A Computed Binder for a Cyanobacterial Peptidase A2 Domain, Residue by Residue

The target is a Peptidase A2 domain-containing protein from Cyanophyceae.

Target sequence: MPEPVRYAFISNDSAPEELGFRPFLPIVLSTEQHTVSSSGLLDTGATVNVLPYSIGVELGYEWERQTKALNLTGNLAQYEARVVVVQATIAELNPISLVFAWTRATTVPMILGQVNFFMEFNVCFYRSQLQFEISPKAPS

Starting binder, the first working design: RRRLRIRVRGRNSRLARRLRRELEELREELERRGRSPSDIKLALRFVATVFEKEYNEPFDVEIEA

The two are predicted to dock like this:
Amino acid sequence: MPEPVRYAFISNDSAPEELGFRPFLPIVLSTEQHTVSSSGLLDTGATVNVLPYSIGVELGYEWERQTKALNLTGNLAQYEARVVVVQATIAELNPISLVFAWTRATTVPMILGQVNFFMEFNVCFYRSQLQFEISPKAPS
Amino acid sequence: RRRLRIRVRGRNSRLARRLRRELEELREELERRGRSPSDIKLALRFVATVFEKEYNEPFDVEIEA
Repeated sequence: MPEPVRYAFISNDSAPEELGFRPFLPIVLSTEQHTVSSSGLLDTGATVNVLPYSIGVELGYEWERQTKALNLTGNLAQYEARVVVVQATIAELNPISLVFAWTRATTVPMILGQVNFFMEFNVCFYRSQLQFEISPKAPS
Repeated sequence: RRRLRIRVRGRNSRLARRLRRELEELREELERRGRSPSDIKLALRFVATVFEKEYNEPFDVEIEA
């Protein structure tokens, strides 16, 4: 079984505070022709993964060519979203498909949520140490 | 013929039929674009989840080869 991969929580504030540290996971997304290195917020309260507009454009997706519009809820409800399935690589782990709601919003982070990030990875949060670990689910 | 079959059941039959049709349309488009069956199943499950959240109603969605 592969060893868990360990990460520190990071701050995205100009004046870091302990409450400003969040579990952003470094992640490489790819399509046949494009590769994007980015990071996603691990959010167990998010029902689905969310992809910011600009990252989808960097991956080569065209908004008008994605056929399935989605209606999100909450603070993203005012924005249309489209379904994209993208290859993802984390650290030295085997690549895996992730599905995202690609949103017109350009100011939100990439979000890794229940469908399907947490379906594919076990995650341990060590918030008191400002660290987290991930490992792939057991083989079936 | 299609490789994936979609069945949708729920208490609201009108919404269940709408979900089934939206899933079938997505399946056909992704098949046309050459996506793998596993990627198609993932996208279909995703859309079903979003639909359940949007309408605050569960559905029994079966997706089988």

Both the structures and the changes in binding described here were computed, the latter from how a structure prediction model rated each interface, and nothing was measured in a laboratory.

The first candidate carried the substitution Thr49Phe, in the binder's second helix, and was predicted to bind about as tightly as the working design, which therefore stayed unchanged. Thr49 had rested against the target's Val115. Phe49 kept that contact and added Thr47 and Val48 of a target loop, while the binder's Glu29 gained a hydrogen bond to the target's Thr67. The larger aromatic ring found more to touch, but the contacts do not show why this brought no predicted gain.

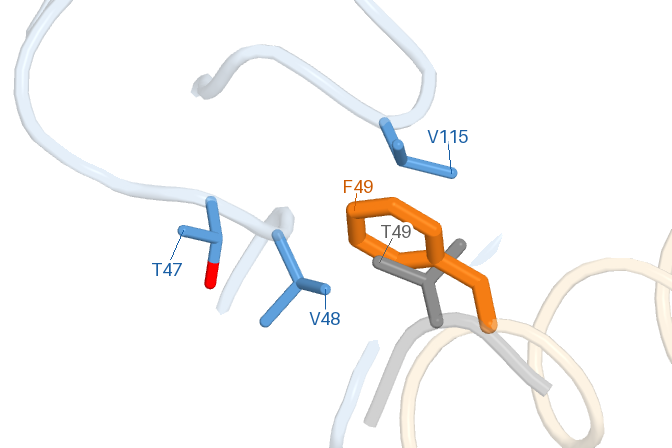
Thr49Phe with the target's Thr47, Val48 and Val115; the old side chain is gray, the new one orange and the target's residues blue. Throughout, dashed lines are the polar contacts of just the one model drawn; the discussion ignores those that don't recur across predictions.

The next substitution was Phe46Asn, at the middle of helix 2, and it was expected to hurt binding badly. Phe46 had been buried among Val48, Leu70, Val83, Val99, Phe100, Ala101 and Val115 of the target, a largely greasy pocket built from strands and loops. With asparagine there, the model no longer settled on a trustworthy placement for the binder, so no new contacts can be read. A likely reason is that a polar side chain is a poor substitute for an aromatic ring among hydrophobic neighbors.

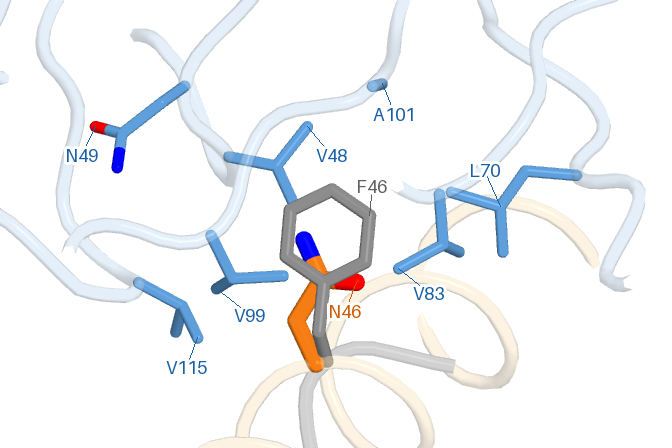
Phe46Asn with the target's Val48, Asn49, Leu70, Val83, Val99, Ala101 and Val115.

Phe46Lys followed at the same position, still measured against the original phenylalanine, and it too was predicted to weaken binding severely. Again the binder lost any reliable predicted position on the target. Lysine is long enough to fill space, but it carries a positive charge, which is probably costly to bury beside valines, a leucine and a phenylalanine.

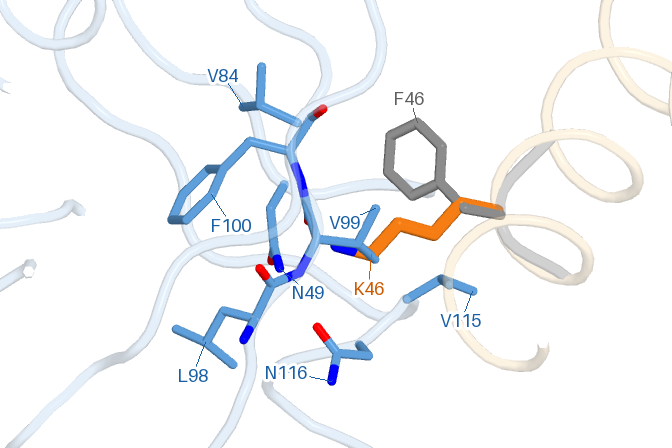
Phe46Lys, laid onto the earlier design's pose, with the target's Asn49, Val84, Leu98, Val99, Phe100, Val115 and Asn116.

The candidate with Phe46Trp kept an aromatic side chain at this site, yet it was predicted to bind far more weakly than the working design. Trp46 still lay against the target's Val48, Val83, Val99, Phe100, Ala101 and Val115, and its side chain hydrogen-bonded to the backbone of Val99 and Val115. It lost Leu70, however, and farther along the helix the binder's Glu54 gave up its contacts with the target's Asn71 for a hydrogen bond to the backbone of Thr73. Tryptophan may simply be too large for this pocket.

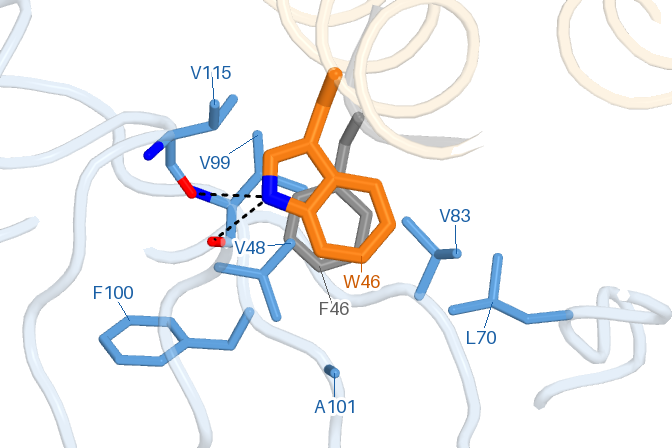
Phe46Trp with the target's Val48, Leu70, Val83, Val99, Phe100, Ala101 and Val115.

Attention then moved to helix 2's Glu54 with Glu54Arg, a reversal of charge that was expected to make little difference; the working design stood. Glu54 had both touched and hydrogen-bonded to Asn71, in a target loop. Arg54 lost the hydrogen bond but still lay against Asn71. That remaining contact may explain why the swap was tolerated, and it suggests that a negative charge is not essential here.

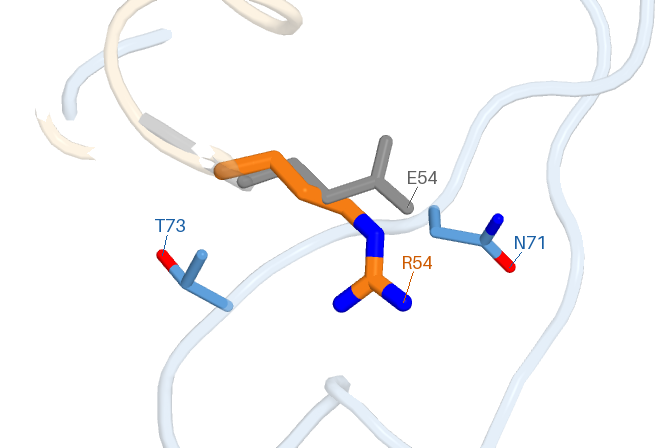
Glu54Arg with the target's Asn71 and Thr73.

Glu54Met, at the same position, was predicted to weaken binding. Met54 made only a glancing approach to the target's Asn71, with neither the hydrogen bond nor the close packing of Glu54, and the binder's Val47 also lost its contact with the target's Lys68. Methionine's side chain is nonpolar, so it probably offers little to a polar asparagine.

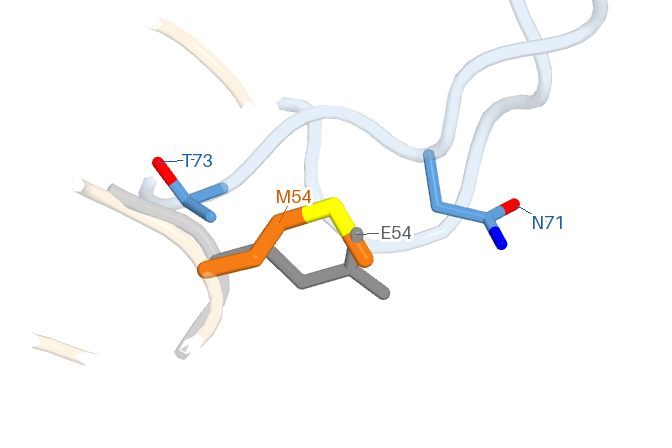
Glu54Met with the target's Asn71 and Thr73.

One residue earlier in helix 2, the substitution Lys53Glu was predicted to strengthen binding, and it was carried into the working design. Lys53 had come only loosely near Thr47 and Thr73, both in target loops. Glu53 packed against Thr47 and hydrogen-bonded to it, though the binder's Phe46 lost its contact with Val115. The new polar partnership with Thr47 is a plausible source of the predicted gain.

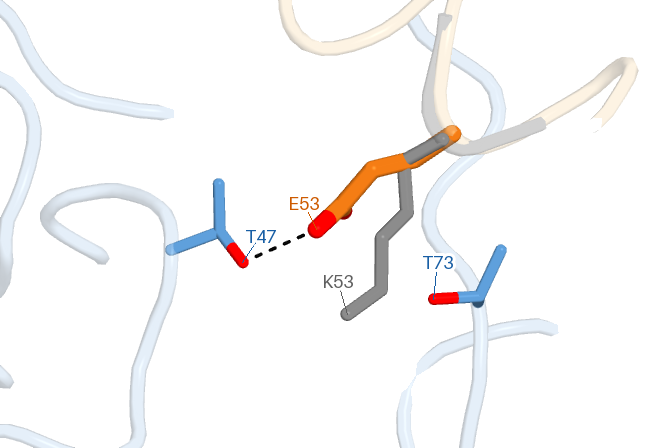
Lys53Glu with the target's Thr47 and Thr73.

Ala43Lys, tried next on the design now carrying Glu53, was expected to hurt binding badly. Ala43 sits in helix 2 on the side facing the target's strands, where its small side chain had been only lightly in touch with Val83, Val85 and Val99. With lysine in its place, the model gave no dependable position for the binder. A long, charged side chain probably cannot be accommodated comfortably against these valines.

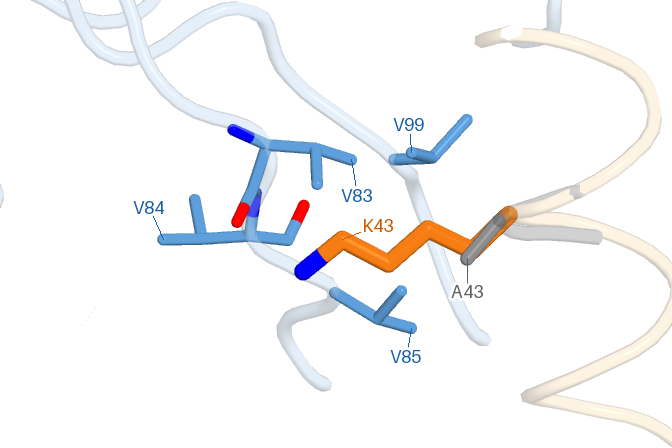
Ala43Lys, laid onto the earlier design's pose, with the target's Val83, Val84, Val85 and Val99.

The substitution Val47Leu, also in helix 2, was predicted to leave binding essentially unchanged, so the working design kept its valine. Val47 had lain against the target's Lys68 and Val83; Leu47 held on to Lys68 but not Val83. Elsewhere, the binder's Glu25 formed a salt bridge with Lys68, and its Glu29 a hydrogen bond to Thr67. Leucine and valine are both hydrophobic and similar in size, which fits so small an effect.

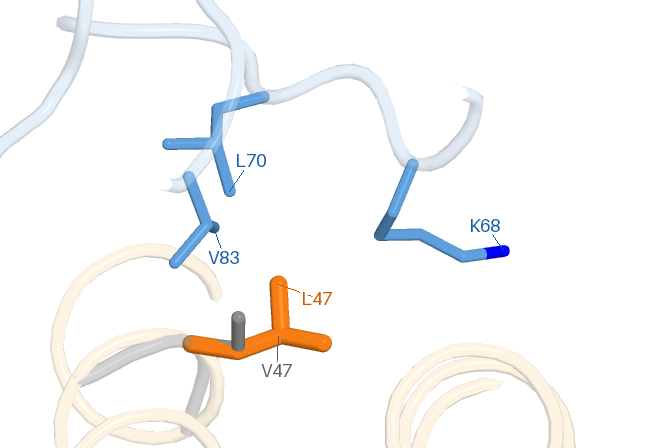
Val47Leu with the target's Lys68, Leu70 and Val83.

Glu54Gln returned to the position facing the target's Asn71, and this candidate was predicted to bind more weakly. Although glutamine is about as long as glutamate and can still form hydrogen bonds, Gln54 left Asn71 and only grazed Thr73. The binder's Phe46 regained Val115, evidently without making up the difference. Across the three substitutions here, arginine kept touching Asn71 and was tolerated, while methionine and glutamine lost that contact and were not, so holding on to Asn71 seems to matter.

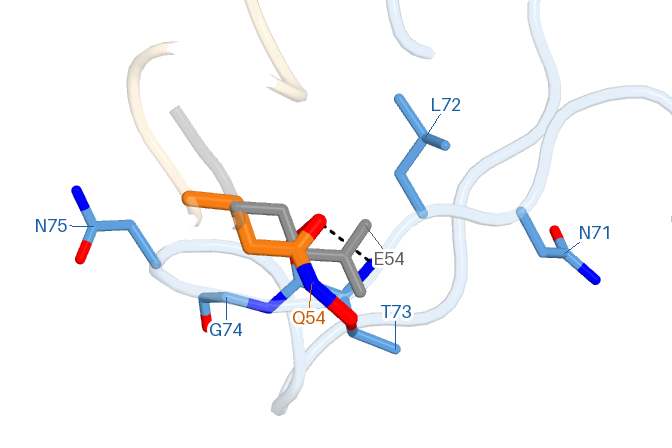
Glu54Gln with the target's Asn71, Leu72, Thr73, Gly74 and Asn75.

Pro37Asn altered the beginning of helix 2, and it was predicted to bind more tightly, so Asn37 joined the working design. Neither the old proline nor the new asparagine made a steady contact with the target, and no contact elsewhere was seen to change. The interface therefore does not explain the improvement. An effect within the binder itself is possible, but nothing here demonstrates it.

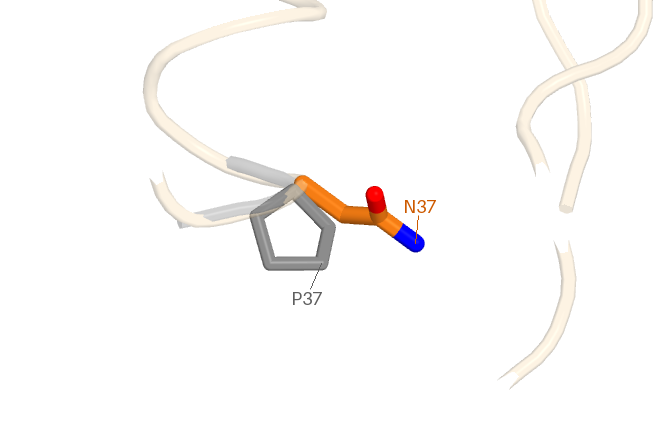
Pro37Asn, a site with no target residue close enough to be drawn.

In the binder's first helix, Glu29Leu was predicted to weaken binding severely. Glu29 had hydrogen-bonded to the target's Thr67, in a loop next to Lys68. Leu29 scarcely met Thr67, and the binder's Arg33 now lay near the target's Arg65, a pairing of like charges. Leucine can neither hydrogen-bond through its side chain nor carry a negative charge, and either loss could be to blame.

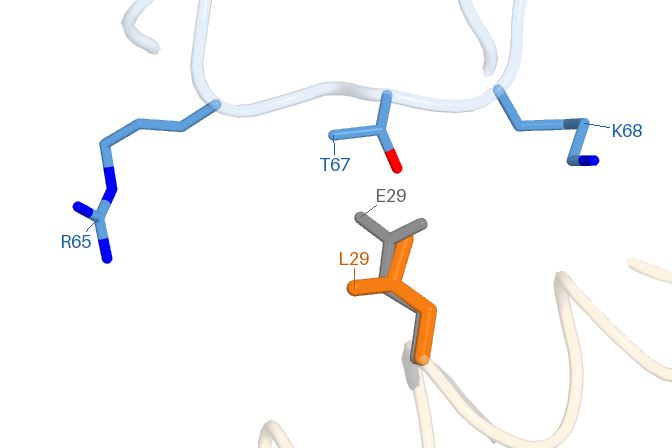
Glu29Leu with the target's Arg65, Thr67 and Lys68.

Val47Leu was then tried again, this time with Asn37 present, and once more was predicted to make next to no difference. Both the old valine and the new leucine rested on the target's Lys68. The binder's Glu25 again gained a salt bridge with Lys68, while its Leu26 lost Val83 and its Phe46 lost Leu70. The repeat supports the earlier reading that either hydrophobic side chain serves at this position.

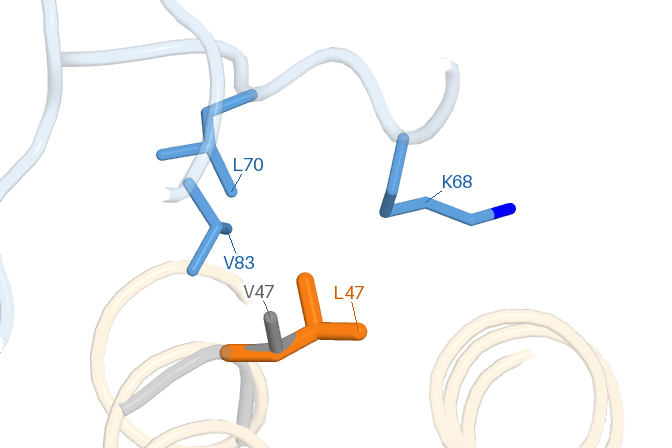
Val47Leu with the target's Lys68, Leu70 and Val83, in the design carrying Asn37.

Glu29Gln offered a closer imitation of glutamate than leucine had, but it was likewise expected to hurt binding badly. Gln29 retained the hydrogen bond to the target's Thr67 and even packed against it. What it lacked was the negative charge. With Arg65 and Lys68 nearby on the target, that charge is probably what matters at this position, and its absence would account for the leucine result as well.

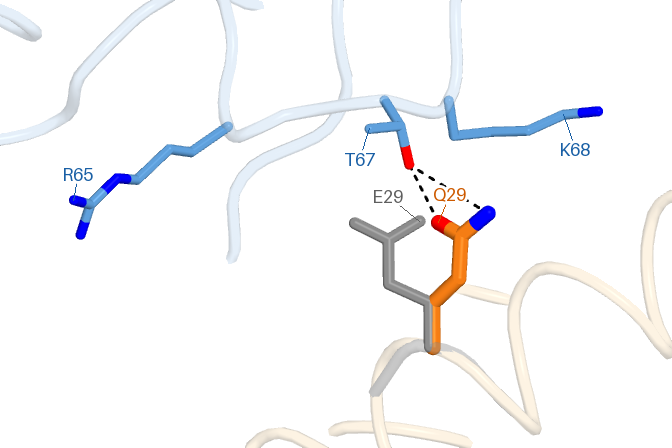
Glu29Gln with the target's Arg65, Thr67 and Lys68.

Phe46Pro brought a change back to the central pocket, and it was predicted to bind far more weakly. Pro46 touched only Val99 and Val115 of the target. The losses spread beyond the site: the binder's Asp39 lost its hydrogen bond to Ser97, its Val50 lost Leu70, and its Leu26 lost Val83. Proline fits poorly in the middle of a helix, so a disturbed helix 2 is a reasonable explanation.

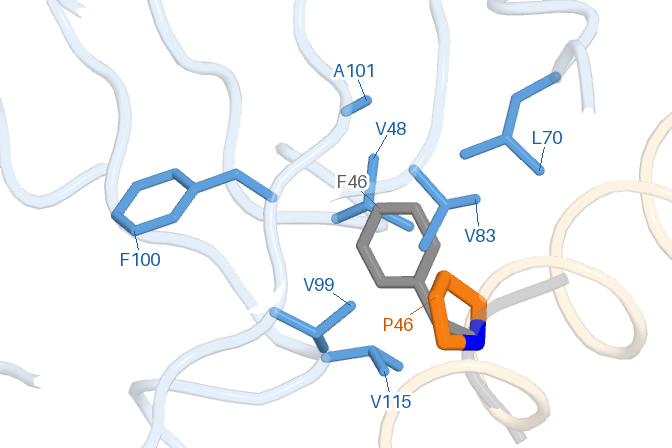
Phe46Pro with the target's Val48, Leu70, Val83, Val99, Phe100, Ala101 and Val115.

Leu26Phe, in helix 1, was predicted to strengthen binding, and Phe26 was carried forward. Leucine and phenylalanine alike lay against the target's Lys68 and Val83. Meanwhile the binder's Arg35 lost its hydrogen bond to the backbone of Val85, and its Phe46 lost Val83. The listed contacts thus do not account for the gain, though a larger aromatic side chain may cover more of the same surface.

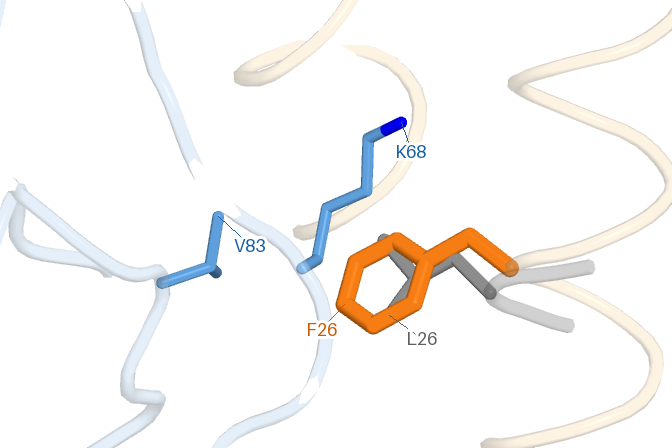
Leu26Phe with the target's Lys68 and Val83.

Phe46Val, tested with Phe26 in place, was predicted to bind about as well as the working design, which kept its phenylalanine. Val46 touched Val99 and Val115 of the target but gave up Val48, Leu70, Phe100 and Ala101. The binder's Leu42 lost Ser97 and Val99, while its Arg35 regained the hydrogen bond to the backbone of Val85. Valine is smaller but still hydrophobic, which may be why it was tolerated where asparagine and lysine were not.

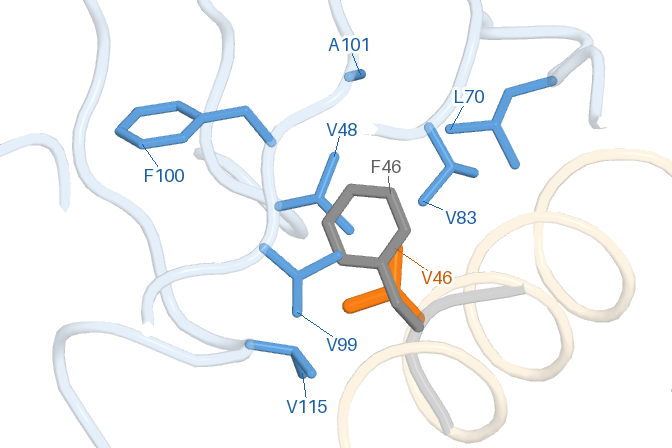
Phe46Val with the target's Val48, Leu70, Val83, Val99, Phe100, Ala101 and Val115.

The best design overall was therefore the one carrying Lys53Glu, Pro37Asn and Leu26Phe, and it was predicted to bind far more tightly than the starting binder.

Final binder: RRRLRIRVRGRNSRLARRLRRELEEFREELERRGRSNSDIKLALRFVATVFEEEYNEPFDVEIEA

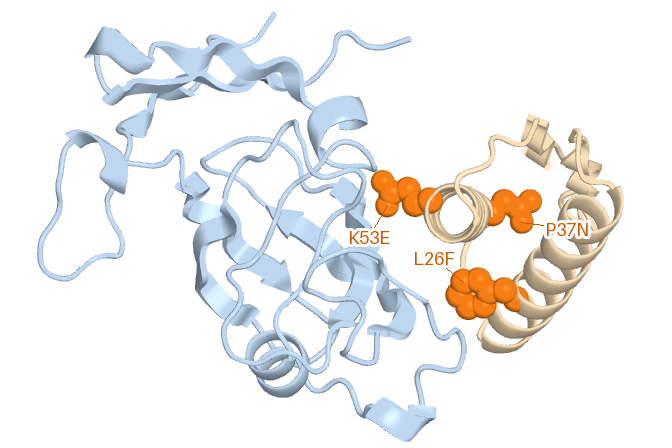
The whole final complex, with the target in pale blue, the binder in pale orange, and the side chains that differ from the start shown as orange spheres.

Taken together, the predictions favor a binder that sets a hydrophobic side chain from the middle of helix 2 into the pocket lined by Val48, Leu70, Val99, Phe100 and Ala101 of the target. At position 46, phenylalanine and valine both served, whereas polar, charged, oversized or helix-breaking replacements were costly. Beside it, position 43 favors something small like alanine over a lysine, and position 47 accepts either valine or leucine against the target's Lys68.

Around this core, the target favors well-placed polar and charged partners. Position 29 calls for a glutamate near Arg65, Thr67 and Lys68, since a hydrogen bond without the negative charge was not enough. Position 53 favors a glutamate that can reach Thr47, and position 54 a side chain that stays on Asn71, whether glutamate or arginine. Position 26 favors phenylalanine over leucine against Lys68 and Val83, and position 37 asparagine over proline, although the contacts leave both preferences largely unexplained. Position 49 gained nothing from a larger side chain.

Other binder residues were never varied, so their value is inferred from contacts alone: Glu22 in its salt bridge with Lys68, Arg33 on the backbone of Arg65, Asp39 on Ser97, Leu42 against Ser97, Val99 and Asn116, and Val50 against Val48 and Leu70. Keeping them is the cautious choice. The things to avoid are charge or polarity pushed into the valine-rich pocket, proline in the middle of helix 2, and the loss of negative charge beside the target's Arg65 and Lys68.